A minibinder against a ribosomal-protein-alanine N-acetyltransferase

The binder covers a patch of ribosomal-protein-alanine N-acetyltransferase from Pseudomonadota that spans a helix, nearby loops and several strands, mixing nonpolar side chains with acidic ones. All structures and binding effects described here are computed, and none is measured.

Target: MRSADEAFPVFSLSDCTLRCIRGDDIEQVYAGLSHPQVIAHYGVSYASLAATGAQMQWYEQLLSARMGIWWAVAGADDVLIGACGFNDWNHEHHSVEMGYWLLPEYWQRGLLQRGLPRIMRYAFEALNVHRIHVDIEPENIASCRLVEKLGFTHEGTLRDVECKNGRYLSLHQYSLLASDHAARALLAG

Starting binder, 64 residues: MKYVIPEWYLRKQIRRARRDGRNASIALELYRLLGHDPDEFLDENGEFKSEEAFEELARRILAR

Structure prediction before any mutation:
């Protein structure tokens, strides 16, 4: 997290902006976290706009409690089209979990491939993070390819580690260390 | 400060702690943010006093 005197870190990209999530983003957050294609392999979903308030509180409280930081992926006219960020910030071990989602009409445009490096650099440099980790269902091929392309190491697969709605699911475990070549290359540029 | 932690997040942290050999660092911090003292479940080395202590923390955090 940043000190009380620092503004939220905004990153401008050619086709989107990574900015603070605002209360009036709730309608777009609900659209994403109620969309069948988004929630198929994402661990959180909401059945109503009102219930989505819990997600908005989570984004805010992670930041204020120094347990994480999430950005809106904002497209044209500053409209939220997805989110990405870090949670489960462990200050003793210098690690964070990375997460992300986009509305499906914005998939396969490289937005996260260009956006995630910016927040990853922030985690390594500003938050003094050593390890970024992410758990991905093996069936989410696009997400697996994304993190592999970003230089994450596939550490292993937890077989049938969760039971959700009567179905067992496995999780690929990926990580990137500040000392890894891909991270050093990111920080050099 | 008073925090309102979503129930799904509390459940995630307990599930993860059970998966990871009761490495409950995030769950302990959430319990602290809810206004409680997690140290009552820990020994001088910061480890859970027992399996029963971990399960008691899990029960209390989810009762919130």
């Amino acid at each position: 997290m940043r000190s009380a005197d620092e503004a939220f870190p905004v990153f401008s990209l050619s086709d989107c902006t990574l900015r603070c999530i605002r209360g009036d983003d709730i309608e777009q957050v609900y659209a994403g976290l109620s969309h069948p294609q988004v929630i198929a392999h994402y661990g959180v979903s909401y059945a109503s706009l009102a219930a989505t308030g819990a997600q908005m509180q989570w984004y805010e409280q992670l930041l204020s409690a120094r347990m994480g930081i999430w950005w809106a992926v904002a497209g044209a006219d500053d409209v939220l089209i997805g989110a990405c960020g870090f949670n489960d910030w462990n200050h003793e071990h210098h690690s964070v979990e990375m997460g992300y989602w986009l509305l499906p009409e914005y998939w396969q445009r490289g937005l996260l491939q260009r956006g995630l490096p910016r927040i990853m650099r922030y985690a390594f440099e500003a938050l003094n993070v050593h390890r970024i980790h992410v758990d991905i269902e093996p069936e989410n091929i696009a997400s697996c390819r994304l993190v592999e392309k970003l230089g994450f190491t596939h550490e292993g697969t937890l077989r049938d580690v969760e039971c959700k709605n009567g179905r067992y699911l496995s999780l690929h475990q990926y990580s990137l260390l500040a000392s890894d070549h891909a991270a050093r290359a990111l920080l050099a540029g | 400060m008073k925090y309102v932690i979503p129930e799904w997040y509390l459940r995630k942290q307990i599930r993860r702690a059970r998966r990871d050999g009761r490495n409950a660092s995030i769950a302990l911090e959430l319990y602290r943010l809810l206004g409680h003292d997690p140290d009552e479940f820990l020994d001088e080395n910061g480890e859970f006093k027992s399996e029963e202590a971990f399960e008691e923390l899990a029960r209390r955090i989810l009762a919130r």

Each step makes substitutions in the template, the best design so far. Substituted residues always belong to the binder, and the partners they touch to the target.

Step 1. Y3, in the opening loop, rests on the target's Q61 and A65. Y9, in helix 1, lies against W58, L62 and D88 and hydrogen-bonds to D88. If the template acquires Y3→R and Y9→L, which way does binding move?

Prediction: Sharply downward, with no reliable placement on the target. Leucine cannot make that hydrogen bond, though either substitution could be responsible.

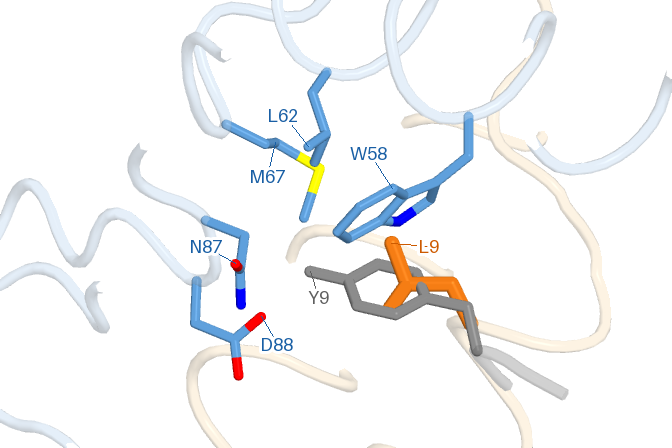
Y9→L, overlaid on the template's pose near target W58, L62 and D88, with the old side chain gray, the new orange and target residues blue. In every panel, a dashed line is a polar contact in that particular model; the description keeps to bonds found in a majority of the models.

Step 2. In helix 2, I26 touches the target's D88 and L30 touches M67. Would I26→T with L30→F make the binder better?

Prediction: Probably not; it looks far worse, and its position is uncertain. A smaller, polar side chain and a bulkier one may spoil the helix's fit.

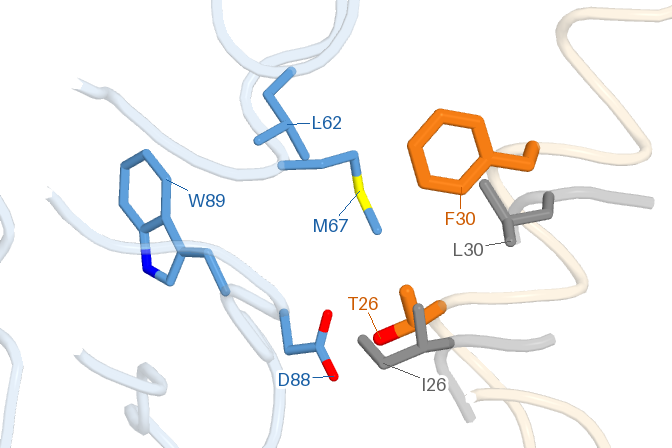
I26→T and L30→F near target M67, D88 and W89.

Step 3. P6, in the opening loop, sits against the target's A54 and W58. Do P6→V, I26→V and L30→P, the latter two facing D88 and M67, damage binding?

Prediction: They do, severely, leaving no trustworthy pose. Proline at 30 may disrupt the helix, while removing it at 6 may loosen the loop.

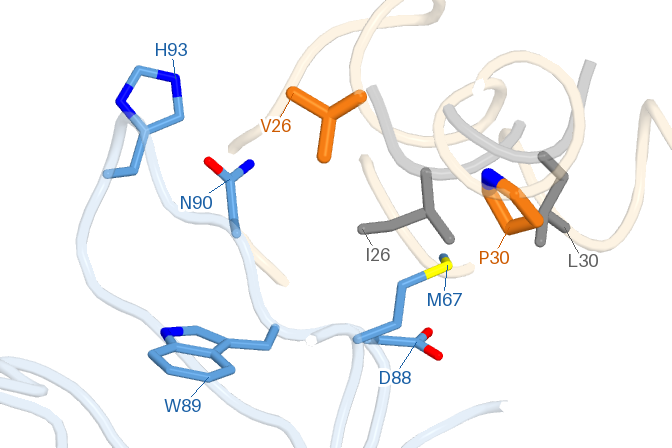
I26→V and L30→P, overlaid on the template's pose near target M67 and D88.

Step 4. R16, in helix 1, forms salt bridges with the target's D88, E97 and D135. How does R16→S rank when joined by Y9→F, beside D88, and L30→K, beside M67?

Prediction: Far below the template, without a settled pose. Losing a charge and a hydroxyl near the acids, while adding charge beside methionine, offers several possible causes.

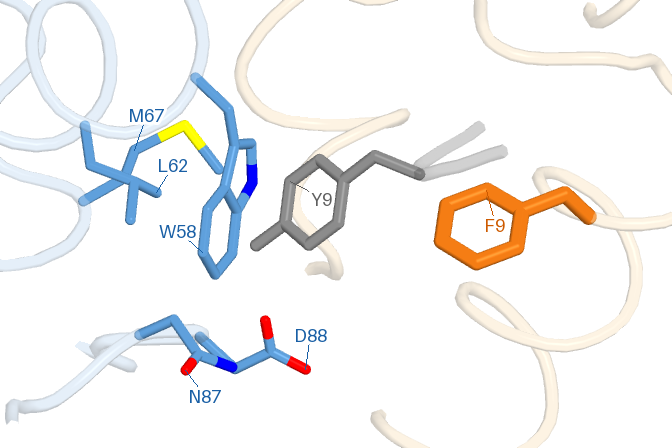
Y9→F, overlaid on the template's pose near target W58, L62 and D88.

Step 5. Y3 meets the target's Q61 and A65, and Y9 hydrogen-bonds to D88. Where does binding go with Y3→F and Y9→F?

Prediction: Steeply down, with no dependable docking. Only the hydroxyls are removed, so at least one seems important, plausibly that of Y9.

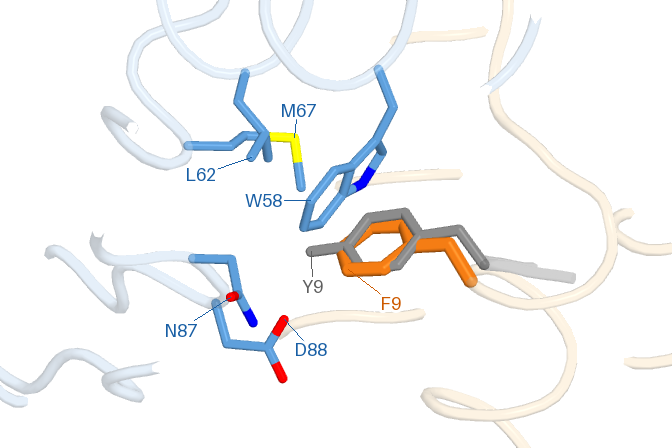
Y9→F near target W58, L62 and D88.

Step 6. R19, in helix 1, pairs with the target's D135 and touches L158 and V161; S25, in helix 2, grazes N90. Would R19→M and S25→A, with Y9→F beside D88, help?

Prediction: Probably not; the variant looks far worse and cannot be placed reliably. All three remove polar groups, with Y9→F a recurring suspect.

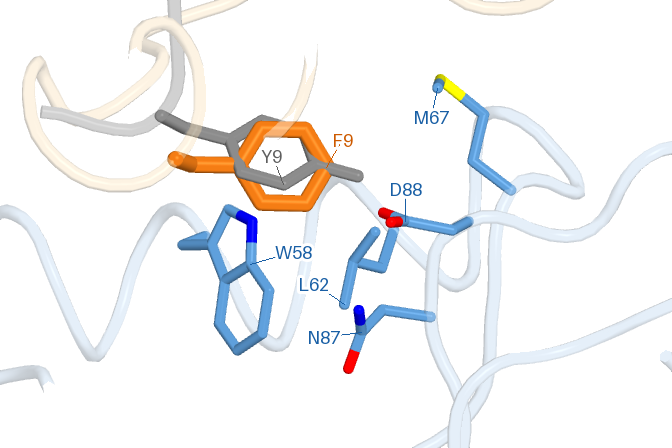
Y9→F beside target W58, N87 and D88.

Step 7. Q13, in helix 1, hydrogen-bonds to the target's D88. Does Q13→M harm binding when combined with Y3→F, beside Q61 and A65, and L30→E, beside M67?

Prediction: It does; binding suffers greatly and the pose is unresolved. Glutamate may suit the nonpolar M67 poorly, but its effect is not isolated.

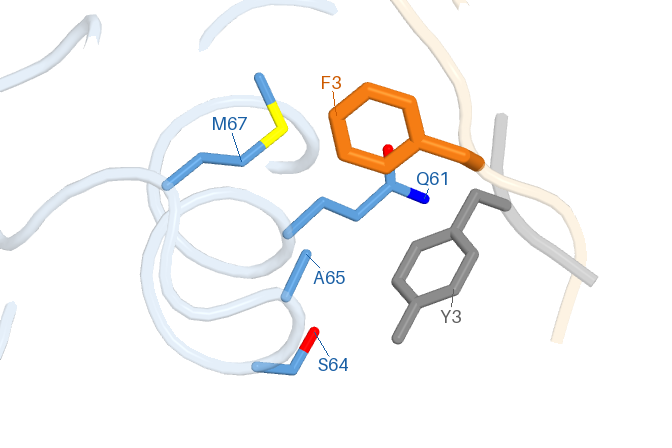
Y3→F near target Q61, S64 and A65.

Step 8. R15, in helix 1, forms a salt bridge with the target's E162. I26 touches D88, and E29, in helix 2, touches M67. Where does a variant with R15→H, I26→E and E29→Y rank?

Prediction: Far below the template, with no clear placement. Histidine probably gives up the salt bridge, and E26 may repel D88.

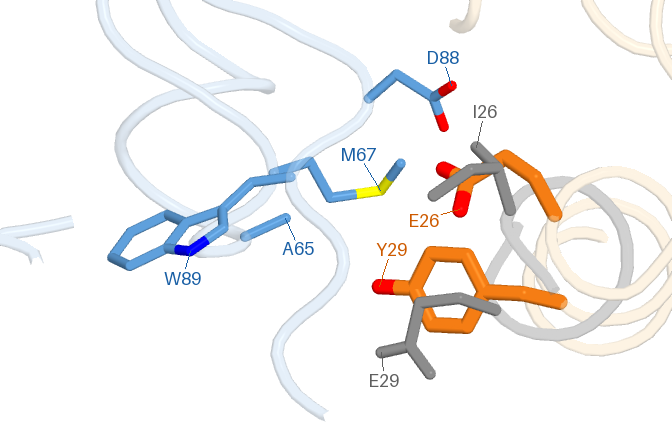
I26→E and E29→Y near target A65, M67 and D88.

Step 9. Y9 contacts the target's W58, L62 and D88, and E29 contacts M67. Which way do Y9→R and E29→I move binding?

Prediction: Strongly downward, without a credible pose. Arginine could pair with D88 but may replace the ring's packing poorly.

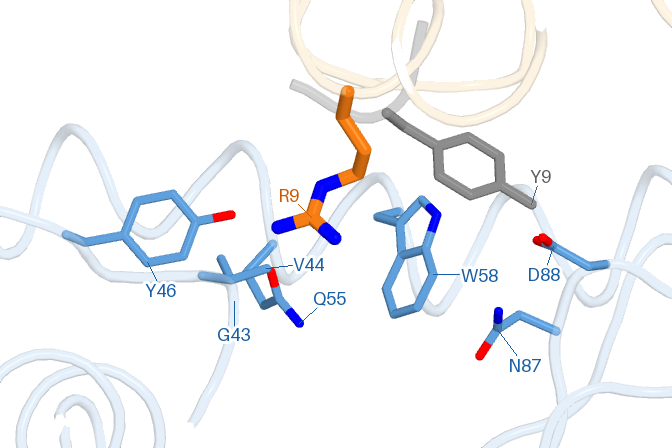
Y9→R, overlaid on the template's pose near target Y46, W58 and D88.

Step 10. K12, in helix 1, bridges to the target's D88 and E97, while Q13 hydrogen-bonds to D88. Would K12→H with Q13→R be an improvement?

Prediction: Probably not; it looks far worse, with docking uncertain. Shifting the positive charge along by one residue may aim it poorly at the acids.

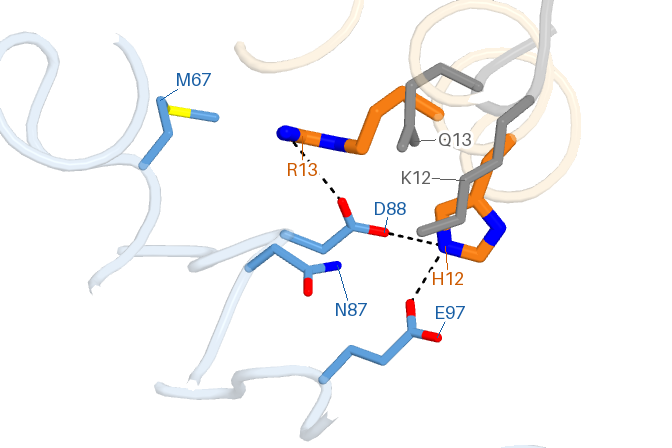
K12→H and Q13→R near target D88 and E97.

Step 11. R15 pairs with the target's E162, and I26 rests on D88. Do R15→Y and I26→F weaken binding?

Prediction: They do, greatly, and no convincing pose emerges. Lost charge pairing or crowding by the new rings could explain it.

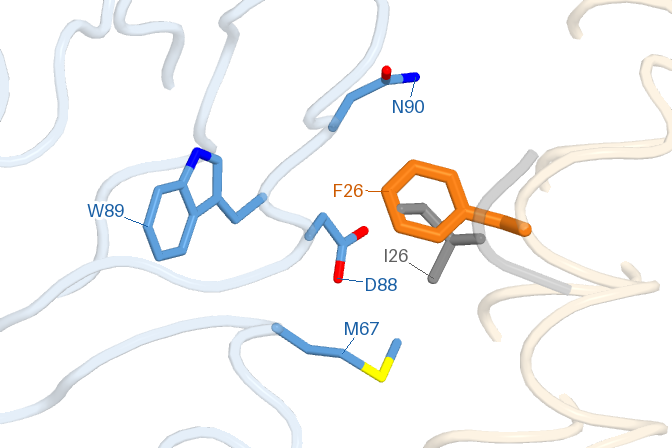
I26→F near target M67, D88, W89 and N90.

Step 12. R16 bridges to the target's D88, E97 and D135, while A27, in helix 2, has no steady target contact. How does R16→K with A27→L rank?

Prediction: Far above the template, which it replaces. K16 keeps only the D88 bridge, L27 stays off the interface, and R19 loses its bridge to D135. These contacts do not explain the gain; leucine might stabilize the binder's own fold.

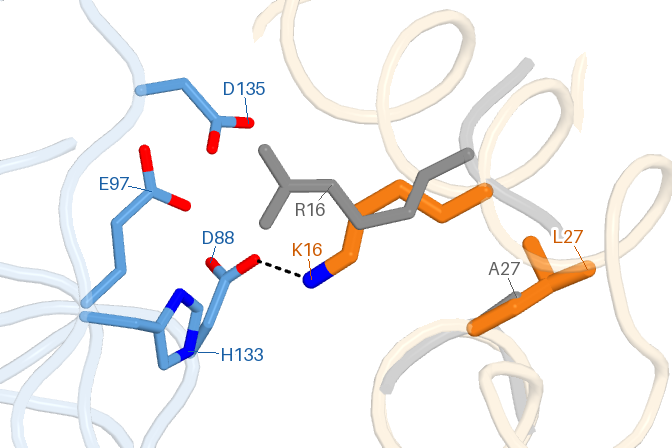
R16→K and A27→L, with target D88, E97, H133 and D135.

Step 13. In the new template, K2 in the opening loop has no lasting target contact, R19 touches V161 and L30 touches M67. Where do K2→F, R19→I and L30→I take binding?

Prediction: Downward, most likely. F2 just brushes the target's Q61, and I19 brushes L158 and V161. I30 still meets M67, but I26 and E29 lose it, suggesting that helix 2 sits less snugly.

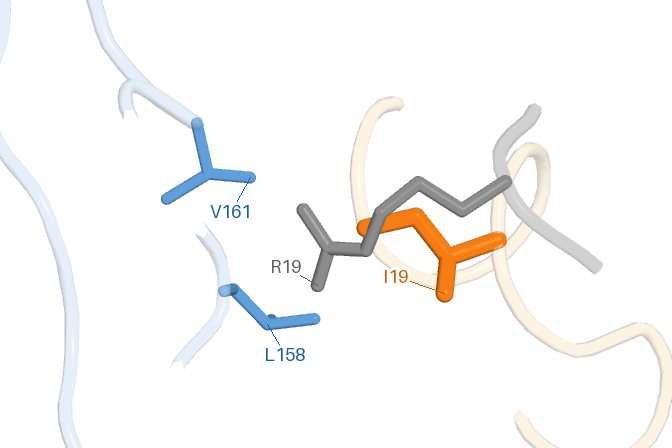
R19→I near target L158 and V161.

Step 14. Y9 retains its contacts with the target's W58, L62 and D88, S25 now hydrogen-bonds to N90, and L30 touches M67. Would Y9→R, S25→A and L30→E improve the binder?

Prediction: Probably not; it looks far worse. R9 touches W58 and bridges to D88 but misses L62, while K12 loses its D88 bridge. A25 cannot keep serine's hydrogen bond, and E30 puts charge against M67. These costs apparently outweigh new contacts elsewhere.

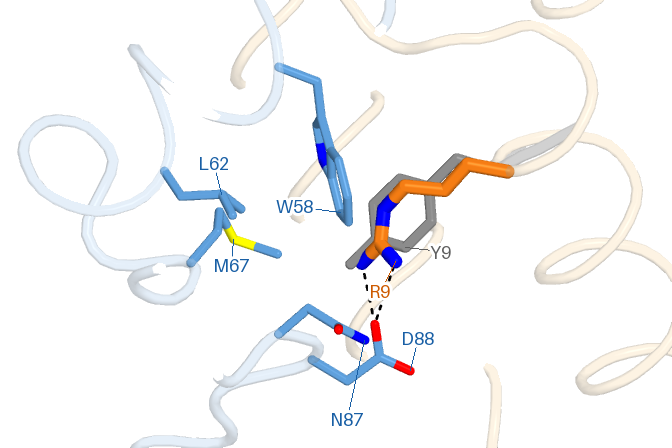
Y9→R near target W58, L62 and D88.

Step 15. Y3 touches the target's Q61 and A65, I26 touches M67 and D88, and E29 touches M67. Do Y3→F, I26→E and E29→R damage binding?

Prediction: They do, heavily. R29 hydrogen-bonds to the backbone of A65, but F3 loses A65 and E26 only skims M67. The K12 bridge to D88 and the S25 bond to N90 also go. An acid near D88 is again a plausible culprit.

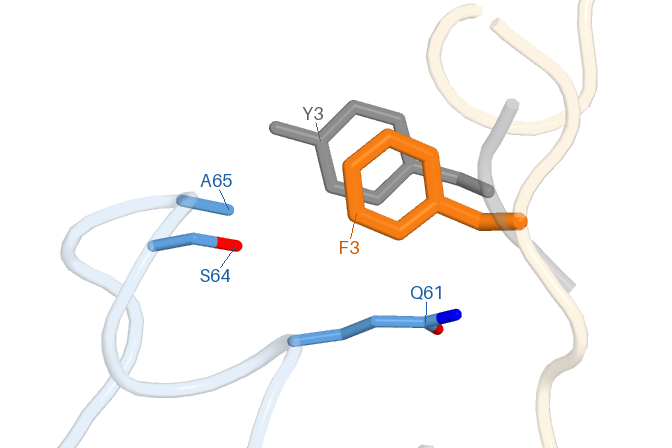
Y3→F beside target Q61, S64 and A65.

Step 16. Q13 hydrogen-bonds to the target's D88, N23 in helix 2 has no steady partner, and E29 touches M67. How does a variant with Q13→L, N23→Y and E29→R rank?

Prediction: Above the template, and it takes over. L13 only lightly meets M67 and D88, but Y23 lies against D88 and hydrogen-bonds to it, perhaps replacing glutamine's bond. R29 bonds to the A65 backbone and touches H91 and R66, despite sharing the latter's charge. The opening loop also shifts its contacts. No substitution earns the credit alone, and E29→R appears in the much poorer step 15 too.

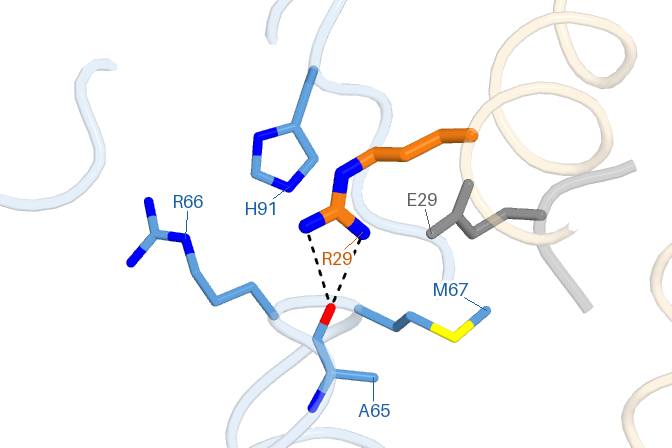
E29→R near target A65, R66, M67 and H91.

The best design overall carries Q13→L, R16→K, N23→Y, A27→L and E29→R. Its interface is modelled with confidence, and it is predicted to bind far better than the starting binder.

Final binder: MKYVIPEWYLRKLIRKARRDGRYASILLRLYRLLGHDPDEFLDENGEFKSEEAFEELARRILAR

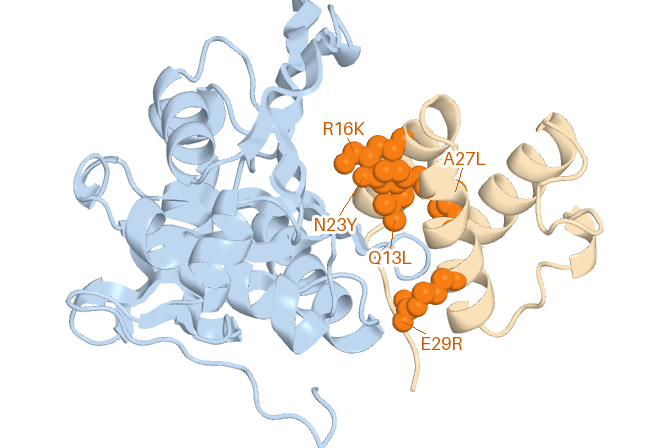
The final complex, with the target pale blue, the binder pale orange and side chains that differ from the start as orange spheres.

The predictions favor surrounding the target's D88 with hydrogen-bond donors and positive charge: tyrosines at binder positions 9 and 23, and lysine at 16, which finally reaches E97 too. They favor nonpolar cover for the target's W58 from P6, W8 and Y9, and for M67 from I5 and L30. Backbone hydrogen bonds from V4 hold the target's Q57 and Q61, a small polar S25 meets N90, and the long R29 reaches the A65 backbone.

The predictions argue against replacing Y3, Y9, I26 or L30, especially by removing the Y9 hydroxyl or putting an acid at 26 or 30. Every variant changing these positions fares worse, although each carries several substitutions, so the blame on any one remains an inference.